# Nanobody changes against a UBN2 domain-containing protein

Target, from a UBN2 domain-containing protein of Hibiscus trionum: MSSCKDAKEVWDKLEVTYEGTNEVNETKIGLLNLKYENFKMEPDEDVTNMFDRFSTITNELKGYGEIISEDKLVRKLLYSLPESWDSKKTAIIEAKNLKTLKLDELMGSLLTLEIMKK

Starting nanobody (VHH): QVQLQESGGGLVQAGGSLRLSCAGSGRGLSFKVVAWFRQAPGKEREFVSSIFWTLGIIVYRDSVKGRFTIARDNAANAVYLQMNSLKPEDTAVYYCAASFKGRSEYYWGQGTQVTVSS

Predicted starting complex, target first:
């Protein structure tokens, strides 16, 4: 017969395996949160590439059940812009109410500013 | 010799629908982002909607959300803007603008007139 002695011993082994899986997931979530917290627009990056990188991070977090509220996403994206965008960022904030600014509005505004610049 | 061609504009009564198309004429080029803009007489050109090609991220101006739908057709290398529940306020020349993978420039179509009568 198998060396497993009783149901409690089998249950204890399953519990340890489950706890190890949770630790791996928490580590991955922690690393993704660090990527999110450190997110910045890269030098010479256009807004399309920046949006793709940002959305990849937030989609991976969502896959682990970590959903970030829209107002936090908007603020993070705004403060991820480099100093060269400071006047454009100010113009967006003055034209719109930062507390009610939606992610779609911000993305559209940044894209518009990039397409229309000379 | 990259060109964008809009089509599908016209005259329609309020509450009606139109479907705009934006097609690229360059061979072997893949869209990076396609955006629709509109300009009413005496007003500045304003953002309407966009689609970011890699992740399929779609953005709408808030005033058209729920009424307009942007969609892509990879086989035709084209983007469509389905405009439902049209209002006189939607009257404008509609322009598509796009960039292509591997290029930094934005290209504009010549525009298509949309007129919504009461």

The target site was mostly helical. One side was largely polar, running from loop residues Asp44 to Asp46 into a helix bearing Thr48, Phe51, Asp52 and Ser55. The other offered hydrophobic Met107, Leu111, Ile115 and Met116 alongside acidic Asp104 and Glu114. Numbering is sequential along each chain and follows no antibody scheme.

The starting binder covered target Ile115 and Met116 with framework residues Phe37 and Trp108, while its CDR loops reached across the rest of the site. All structures and outcomes here were computed, and none was measured experimentally.

## 1. A35S/F52L/I58F

In the starting binder, CDR2 Phe52 rested against target Phe51, Met107 and Leu111. Binder Ala35 (CDR1) grazed Leu111 and Ile115, and Ile58 (CDR2) grazed Asp104.

Predicted affinity was far lower than for the start. Leu52 met target Thr48 and Phe51 but neither Met107 nor Leu111, Ser35 only brushed Ile115, and Phe58 had no lasting contact. Binder Val33 also left Leu111. Poorer coverage of the hydrophobic helix may have been the cost, though no change was isolated.

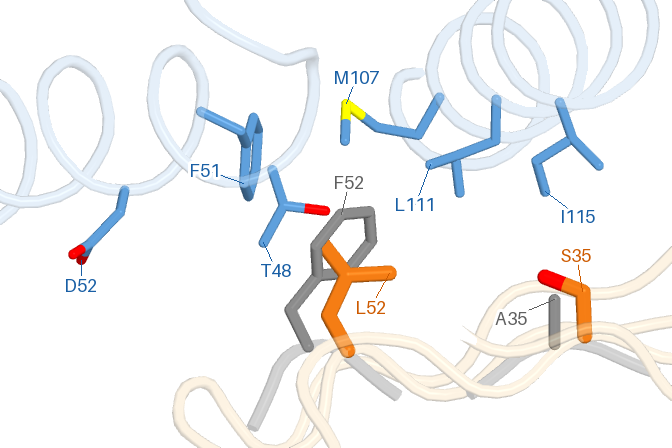
F52L and A35S near target Phe51, Met107, Leu111 and Ile115, with old side chains gray, new ones orange and target residues blue. Throughout, dashed lines are the polar contacts of just the one model drawn; the text counts only contacts that most of the models share.

## 2. T54F/I57L/S104N

In the starting CDR2, Thr54 lightly touched target Asp52 and Ile57 lay against Met107. CDR3 Ser104 had no steady partner.

This candidate scored above the start and became the best design so far. Phe54 packed against target Asp52, Leu57 reached Phe51 and Asp104 as well as Met107, and Asn104 hydrogen-bonded to the Asp44 backbone. Binder Ala97 gained contact with Ile115, while Phe52 lost Phe51. Broader packing and the added hydrogen bond could each have helped.

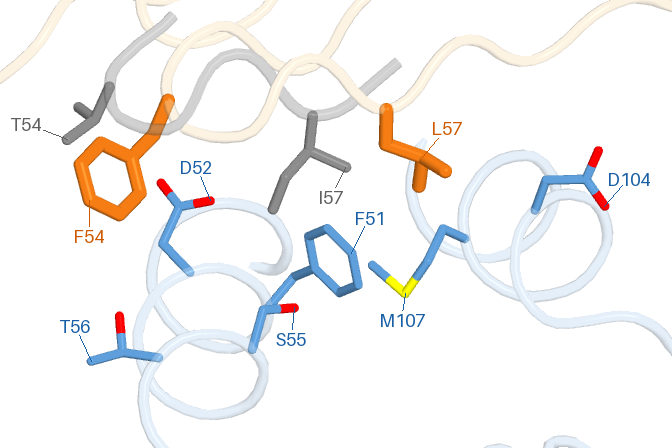
I57L and T54F beside target Phe51, Asp52, Asp104 and Met107.

## 3. R103E

Binder Arg103, in CDR3, made only glancing contact with target Asp46.

Predicted binding was essentially unchanged, and Arg103 was kept. Glu103 touched Asp46 just as lightly. Tolerance of a charge reversal suggested that this position contributed little to the interface.

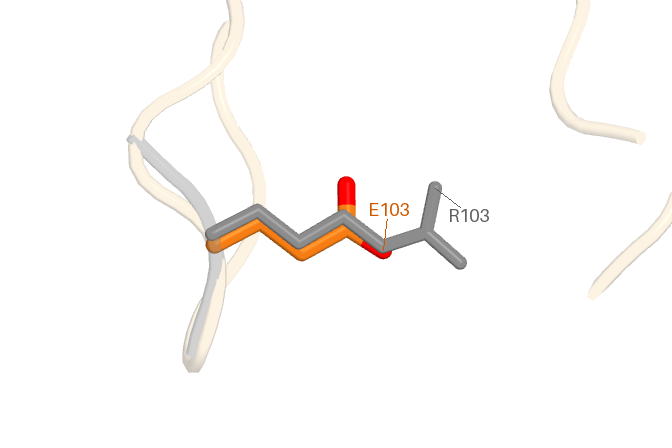
R103E, with no target residue near enough to draw.

## 4. N104R/Y106F

In CDR3, Asn104 bonded to the backbone of target Asp44. Binder Tyr106 lay against Leu111, Glu114 and Ile115 and hydrogen-bonded to Glu114.

The candidate was a far poorer predicted binder than the best design so far. It could not be placed reliably, leaving its contacts unknown. Phenylalanine lacks tyrosine's hydroxyl and arginine is much longer than asparagine, so both hydrogen bonds may have been lost.

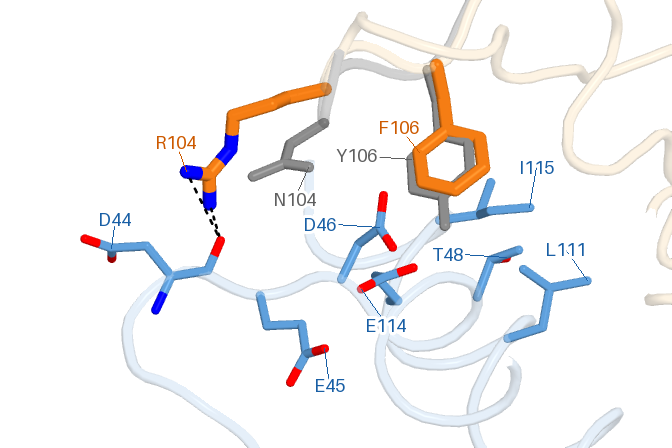
Y106F and N104R with target Asp44, Leu111, Glu114 and Ile115.

## 5. F52H/V59L

Binder Phe52 now contacted target Thr48, Met107 and Leu111, while Val59, also in CDR2, sat against Asp104 and Gly108.

Predicted binding was greatly reduced, and no dependable arrangement emerged. Histidine may have been too polar for the hydrophobic patch, or leucine too long for the close approach to Gly108.

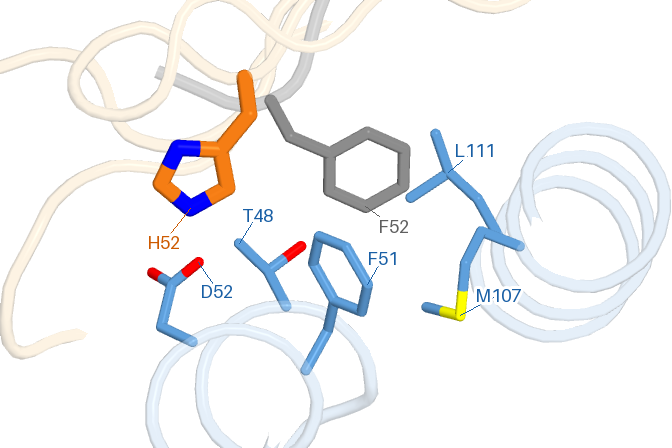
F52H laid onto the earlier design's pose, near target Thr48, Met107 and Leu111.

## 6. V33Q/L55T/N104V

CDR1 Val33 touched target Leu111, CDR2 Leu55 touched Ser55, and binder Asn104 bonded to the Asp44 backbone.

This candidate scored far below the best design so far, and its placement was uncertain. A valine side chain cannot replace asparagine's hydrogen bond, and glutamine would bring a polar group toward Leu111. Either could have mattered, as could the shorter Thr55.

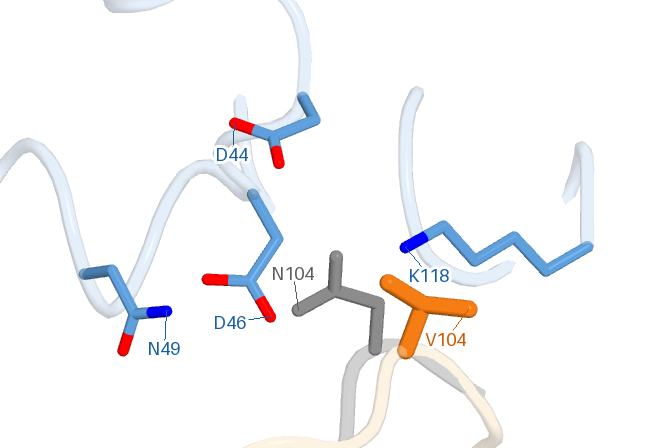
N104V with target Asp44, Asp46, Asn49 and Lys118.

## 7. L57W

Binder Leu57 lay among target Phe51, Asp104 and Met107.

With tryptophan there, predicted affinity was much lower. Trp57 contacted target Leu103 instead. New contacts appeared, including a salt bridge from binder Lys65 to Asp104, but binder Val33, Phe37 and Val59 lost Leu111, Met116 and Gly108, respectively. The large ring probably did not fit leucine's space and shifted the interface.

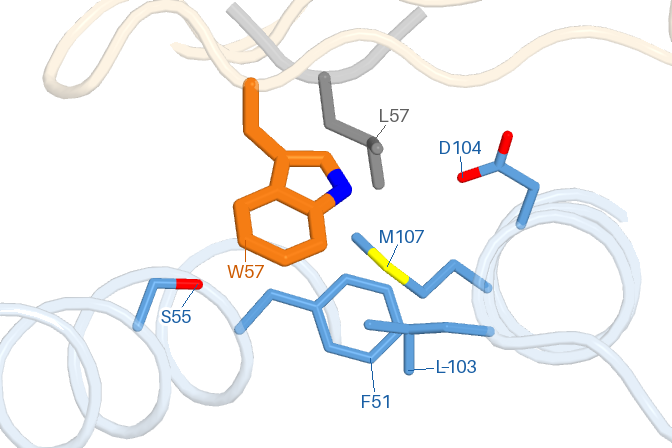
L57W among target Phe51, Leu103, Asp104 and Met107.

## 8. A35P/Y106S

Binder Ala35 skimmed target Leu111 and Ile115. Binder Tyr106 packed against both and bonded to Glu114.

The candidate was expected to be a much weaker binder and had no convincing position on the target. Serine would give up the ring's packing, while proline might distort the strand carrying position 35.

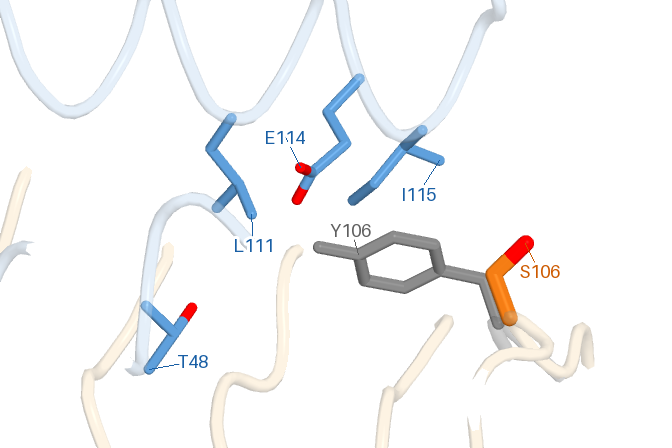
Y106S overlaid on the earlier design's pose, beside target Leu111, Glu114 and Ile115.

## 9. F52L/L55M/Y106L

Binder Phe52 and Tyr106 shared target Leu111, with Met107 and Glu114 among their respective other partners. Binder Leu55 met Ser55.

Predicted binding was sharply reduced, with no trustworthy model of the complex. Removing two aromatic rings around Leu111 was a plausible cause, although Met55 could not be excluded.

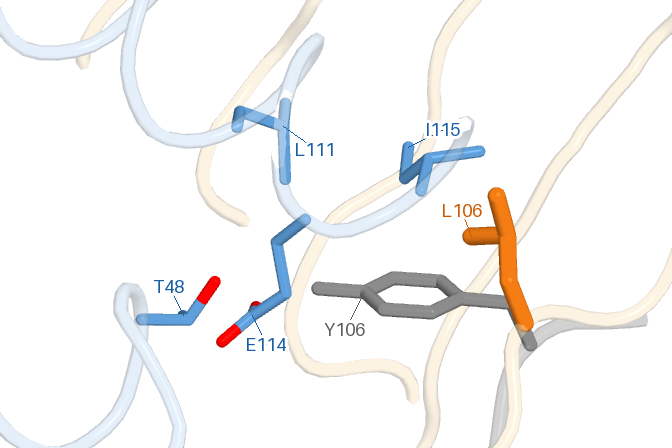
Y106L placed on the earlier design's pose, near target Leu111, Glu114 and Ile115.

## 10. A35L

The methyl group of binder Ala35 only just reached target Leu111 and Ile115.

The leucine candidate scored far below the best design so far. Leu35 did pack against Leu111, but binder Tyr106 lost that residue and Ala97 lost Ile115. The added bulk seemed to gain its contact at the expense of its neighbors.

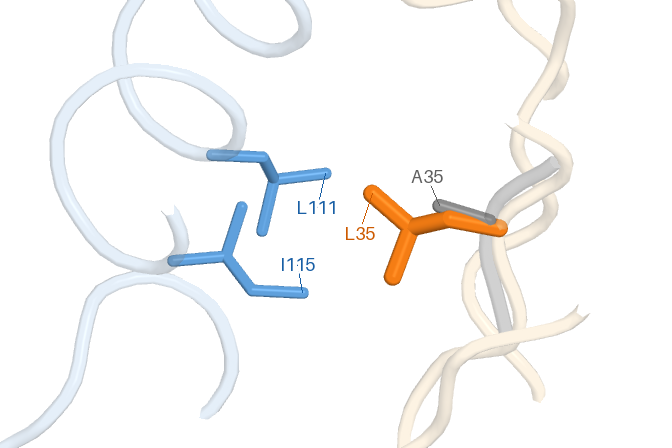
A35L next to target Leu111 and Ile115.

## 11. A97Q

Ala97, at the base of CDR3, rested on target Ile115.

This change gave a far poorer predicted binder. The nanobody sat differently, with Gln97 merely brushing target Ile115 and Lys118. A longer, polar side chain probably could not be accommodated against this hydrophobic surface.

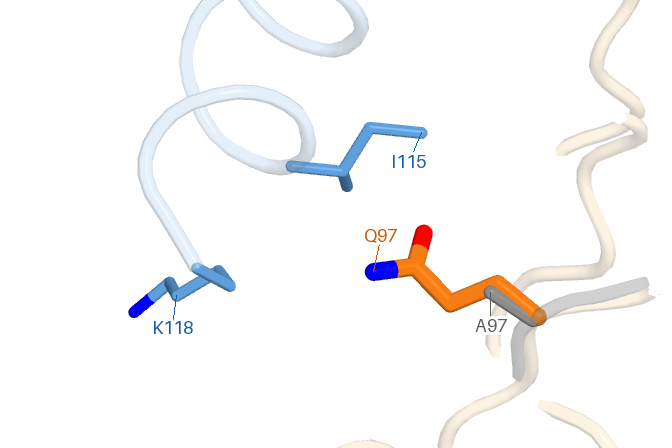
A97Q near target Ile115 and Lys118, with the old binder laid onto the new pose.

## 12. V33F/F54Y/Y106F

Binder Val33 contacted target Leu111, Phe54 lay on Asp52, and Tyr106 combined packing with its bond to Glu114.

Predicted affinity was far lower, and the binding geometry was unresolved. Tyr106 lost its hydroxyl as in candidate 4, but crowding at position 33 or the new hydroxyl at 54 might also have contributed.

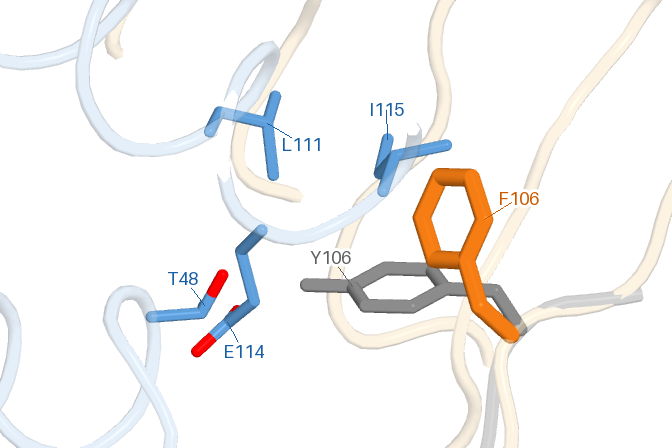
Y106F superimposed on the earlier design's pose, with target Leu111, Glu114 and Ile115.

## 13. V33Y/G56N/N104R

Binder Val33 met target Leu111 and Asn104 bonded to Asp44. CDR2 Gly56 had no persistent contact.

The candidate scored far below the best design so far and found no reliable placement. It repeated two earlier suspects, a bulky ring at 33 and the loss of Asn104, without separating them from the loss of a flexible glycine.

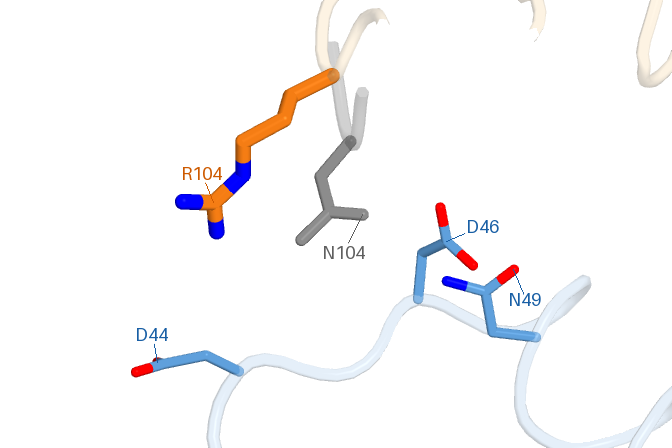
N104R with target Asp44, Asp46 and Asn49.

## 14. W53L/L55F

In CDR2, Trp53 had no steady target contact, and Leu55 packed only against target Ser55.

Predicted binding was improved, and both changes were carried forward. Phe55 spread across target Asp52, Ser55 and Thr56, while Leu53 still lacked a partner. The flat ring's wider coverage of the helix was the likelier explanation, though an indirect effect of W53L remained possible.

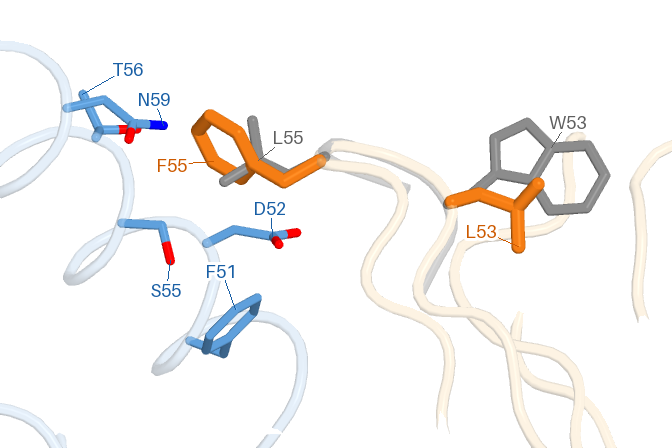
L55F and W53L with target Asp52, Ser55, Thr56 and Asn59.

## 15. E105R

Binder Glu105, in CDR3, made no lasting contact with the target.

Predicted affinity was higher, making this the best design so far. Arg105 had no steady partner either, so contacts did not explain the gain. A positive charge may simply have suited this acidic site better than a negative one.

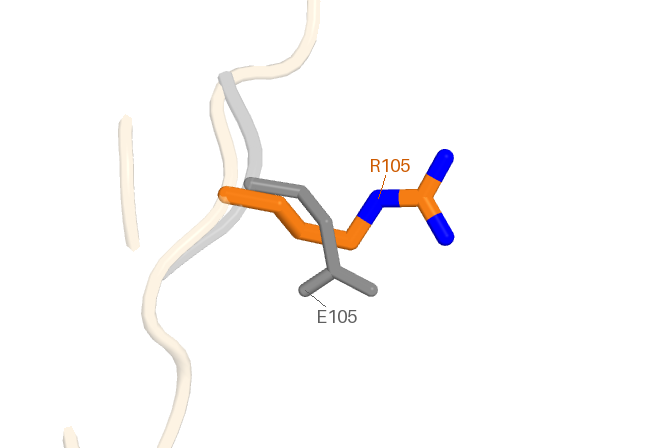
E105R, with no target residue within drawing distance.

## 16. S50V/S99T/Y106L

CDR2 Ser50 grazed target Leu111, and CDR3 Ser99 grazed Asp46. Binder Tyr106 still engaged Leu111, Glu114 and Ile115.

This candidate was expected to bind much more weakly, and its orientation was uncertain. Losing tyrosine's ring and hydroxyl was again a reasonable explanation, confounded by the two added branched side chains.

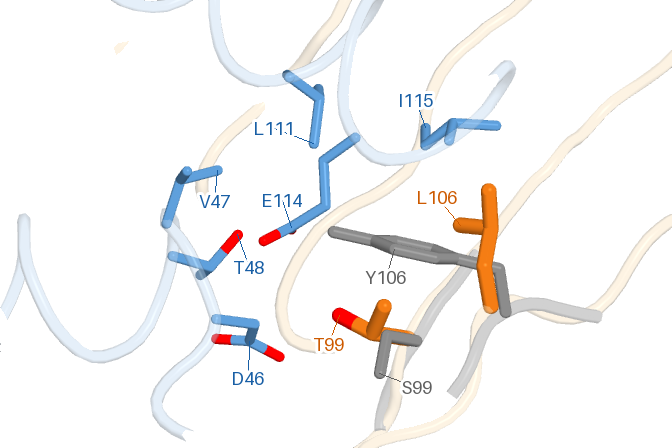
Y106L and S99T laid onto the earlier design's pose, near target Asp46, Leu111 and Glu114.

## 17. K32H

CDR1 Lys32 formed a salt bridge with target Asp46, packed against Thr48 and hydrogen-bonded to Asn49.

Predicted binding was reduced. His32 touched Thr48 and Asn49 and hydrogen-bonded to target Asp52, but the salt bridge was gone. The shorter, mostly neutral histidine apparently could not make up for that charge pair.

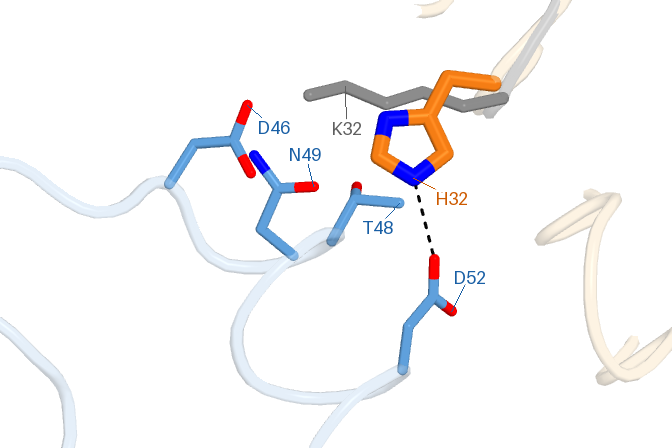
K32H among target Asp46, Thr48, Asn49 and Asp52.

## 18. V33I/F52Y/V59F

Binder Val33 and Phe52 both touched target Thr48 and Leu111, with Phe52 also reaching Met107. Binder Val59 lay against Asp104 and Gly108.

The result was a far poorer predicted binder that could not be positioned with confidence. All three side chains grew, which may have overfilled a closely packed region.

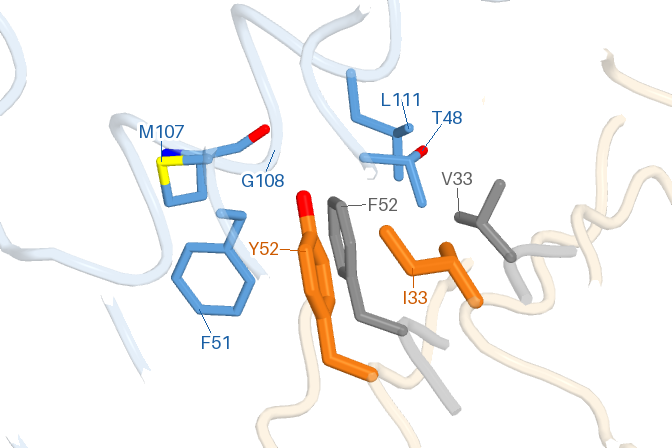
F52Y and V33I with target Thr48, Met107 and Leu111.

## 19. K32E/L57Y/Y106L

Binder Lys32 paired with target Asp46, Leu57 contacted Phe51, Asp104 and Met107, and Tyr106 engaged Leu111, Glu114 and Ile115.

The candidate scored far below the best design so far, with no credible bound arrangement. Repulsion from Asp46, excess bulk at 57 and the missing Tyr106 were all plausible contributors.

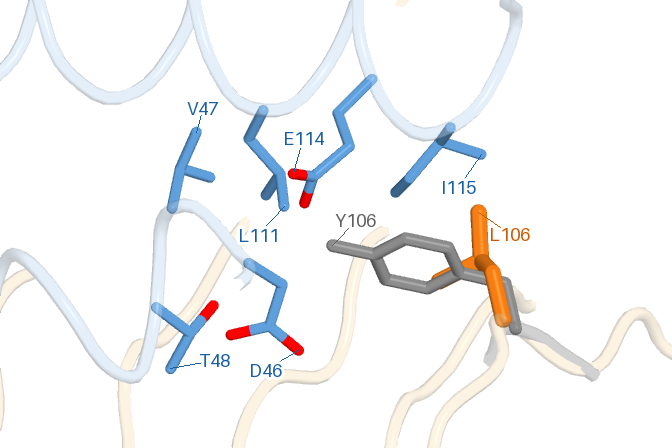
Y106L set on the earlier design's pose, beside target Leu111, Glu114 and Ile115.

## The final design

The best design overall was candidate 15: QVQLQESGGGLVQAGGSLRLSCAGSGRGLSFKVVAWFRQAPGKEREFVSSIFLFFGLIVYRDSVKGRFTIARDNAANAVYLQMNSLKPEDTAVYYCAASFKGRNRYYWGQGTQVTVSS

It carried W53L/T54F/L55F/I57L/S104N/E105R. Its predicted affinity was far higher than that of the start, and its interface was modelled with confidence.

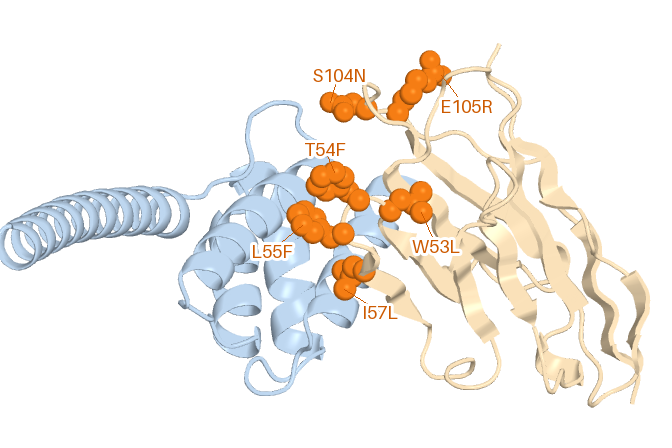
The final complex, with the target pale blue, the binder pale orange and side chains that differ from the start as orange spheres.

## What this target wants from a binder

The predictions favored closely fitted hydrophobic cover for target Met107, Leu111, Ile115 and Met116. Binder Phe37, Phe52, Tyr106 and Trp108 supplied rings, Val33 and Leu57 supplied moderate aliphatic bulk, and Val59 sat against nearby Gly108. Alanine was preferred to the alternatives tried at 35 and 97.

On the target's polar side, they favored binder Lys32 for its salt bridge to Asp46. Binder Phe54 and Phe55 lay along the helix and Asn104 bonded to the Asp44 backbone, though each arrived with other changes. Arginine was preferred to glutamate at 105, whereas charge at 103 made little difference.

The predictions argued against extra bulk at 35, 57 and 97, even when it created new contacts, and against giving up Lys32. Every candidate that replaced Val33, Phe52, Val59, Asn104 or Tyr106 was a far poorer predicted binder. Those changes were never tested alone, but keeping these residues is the choice the predictions best support.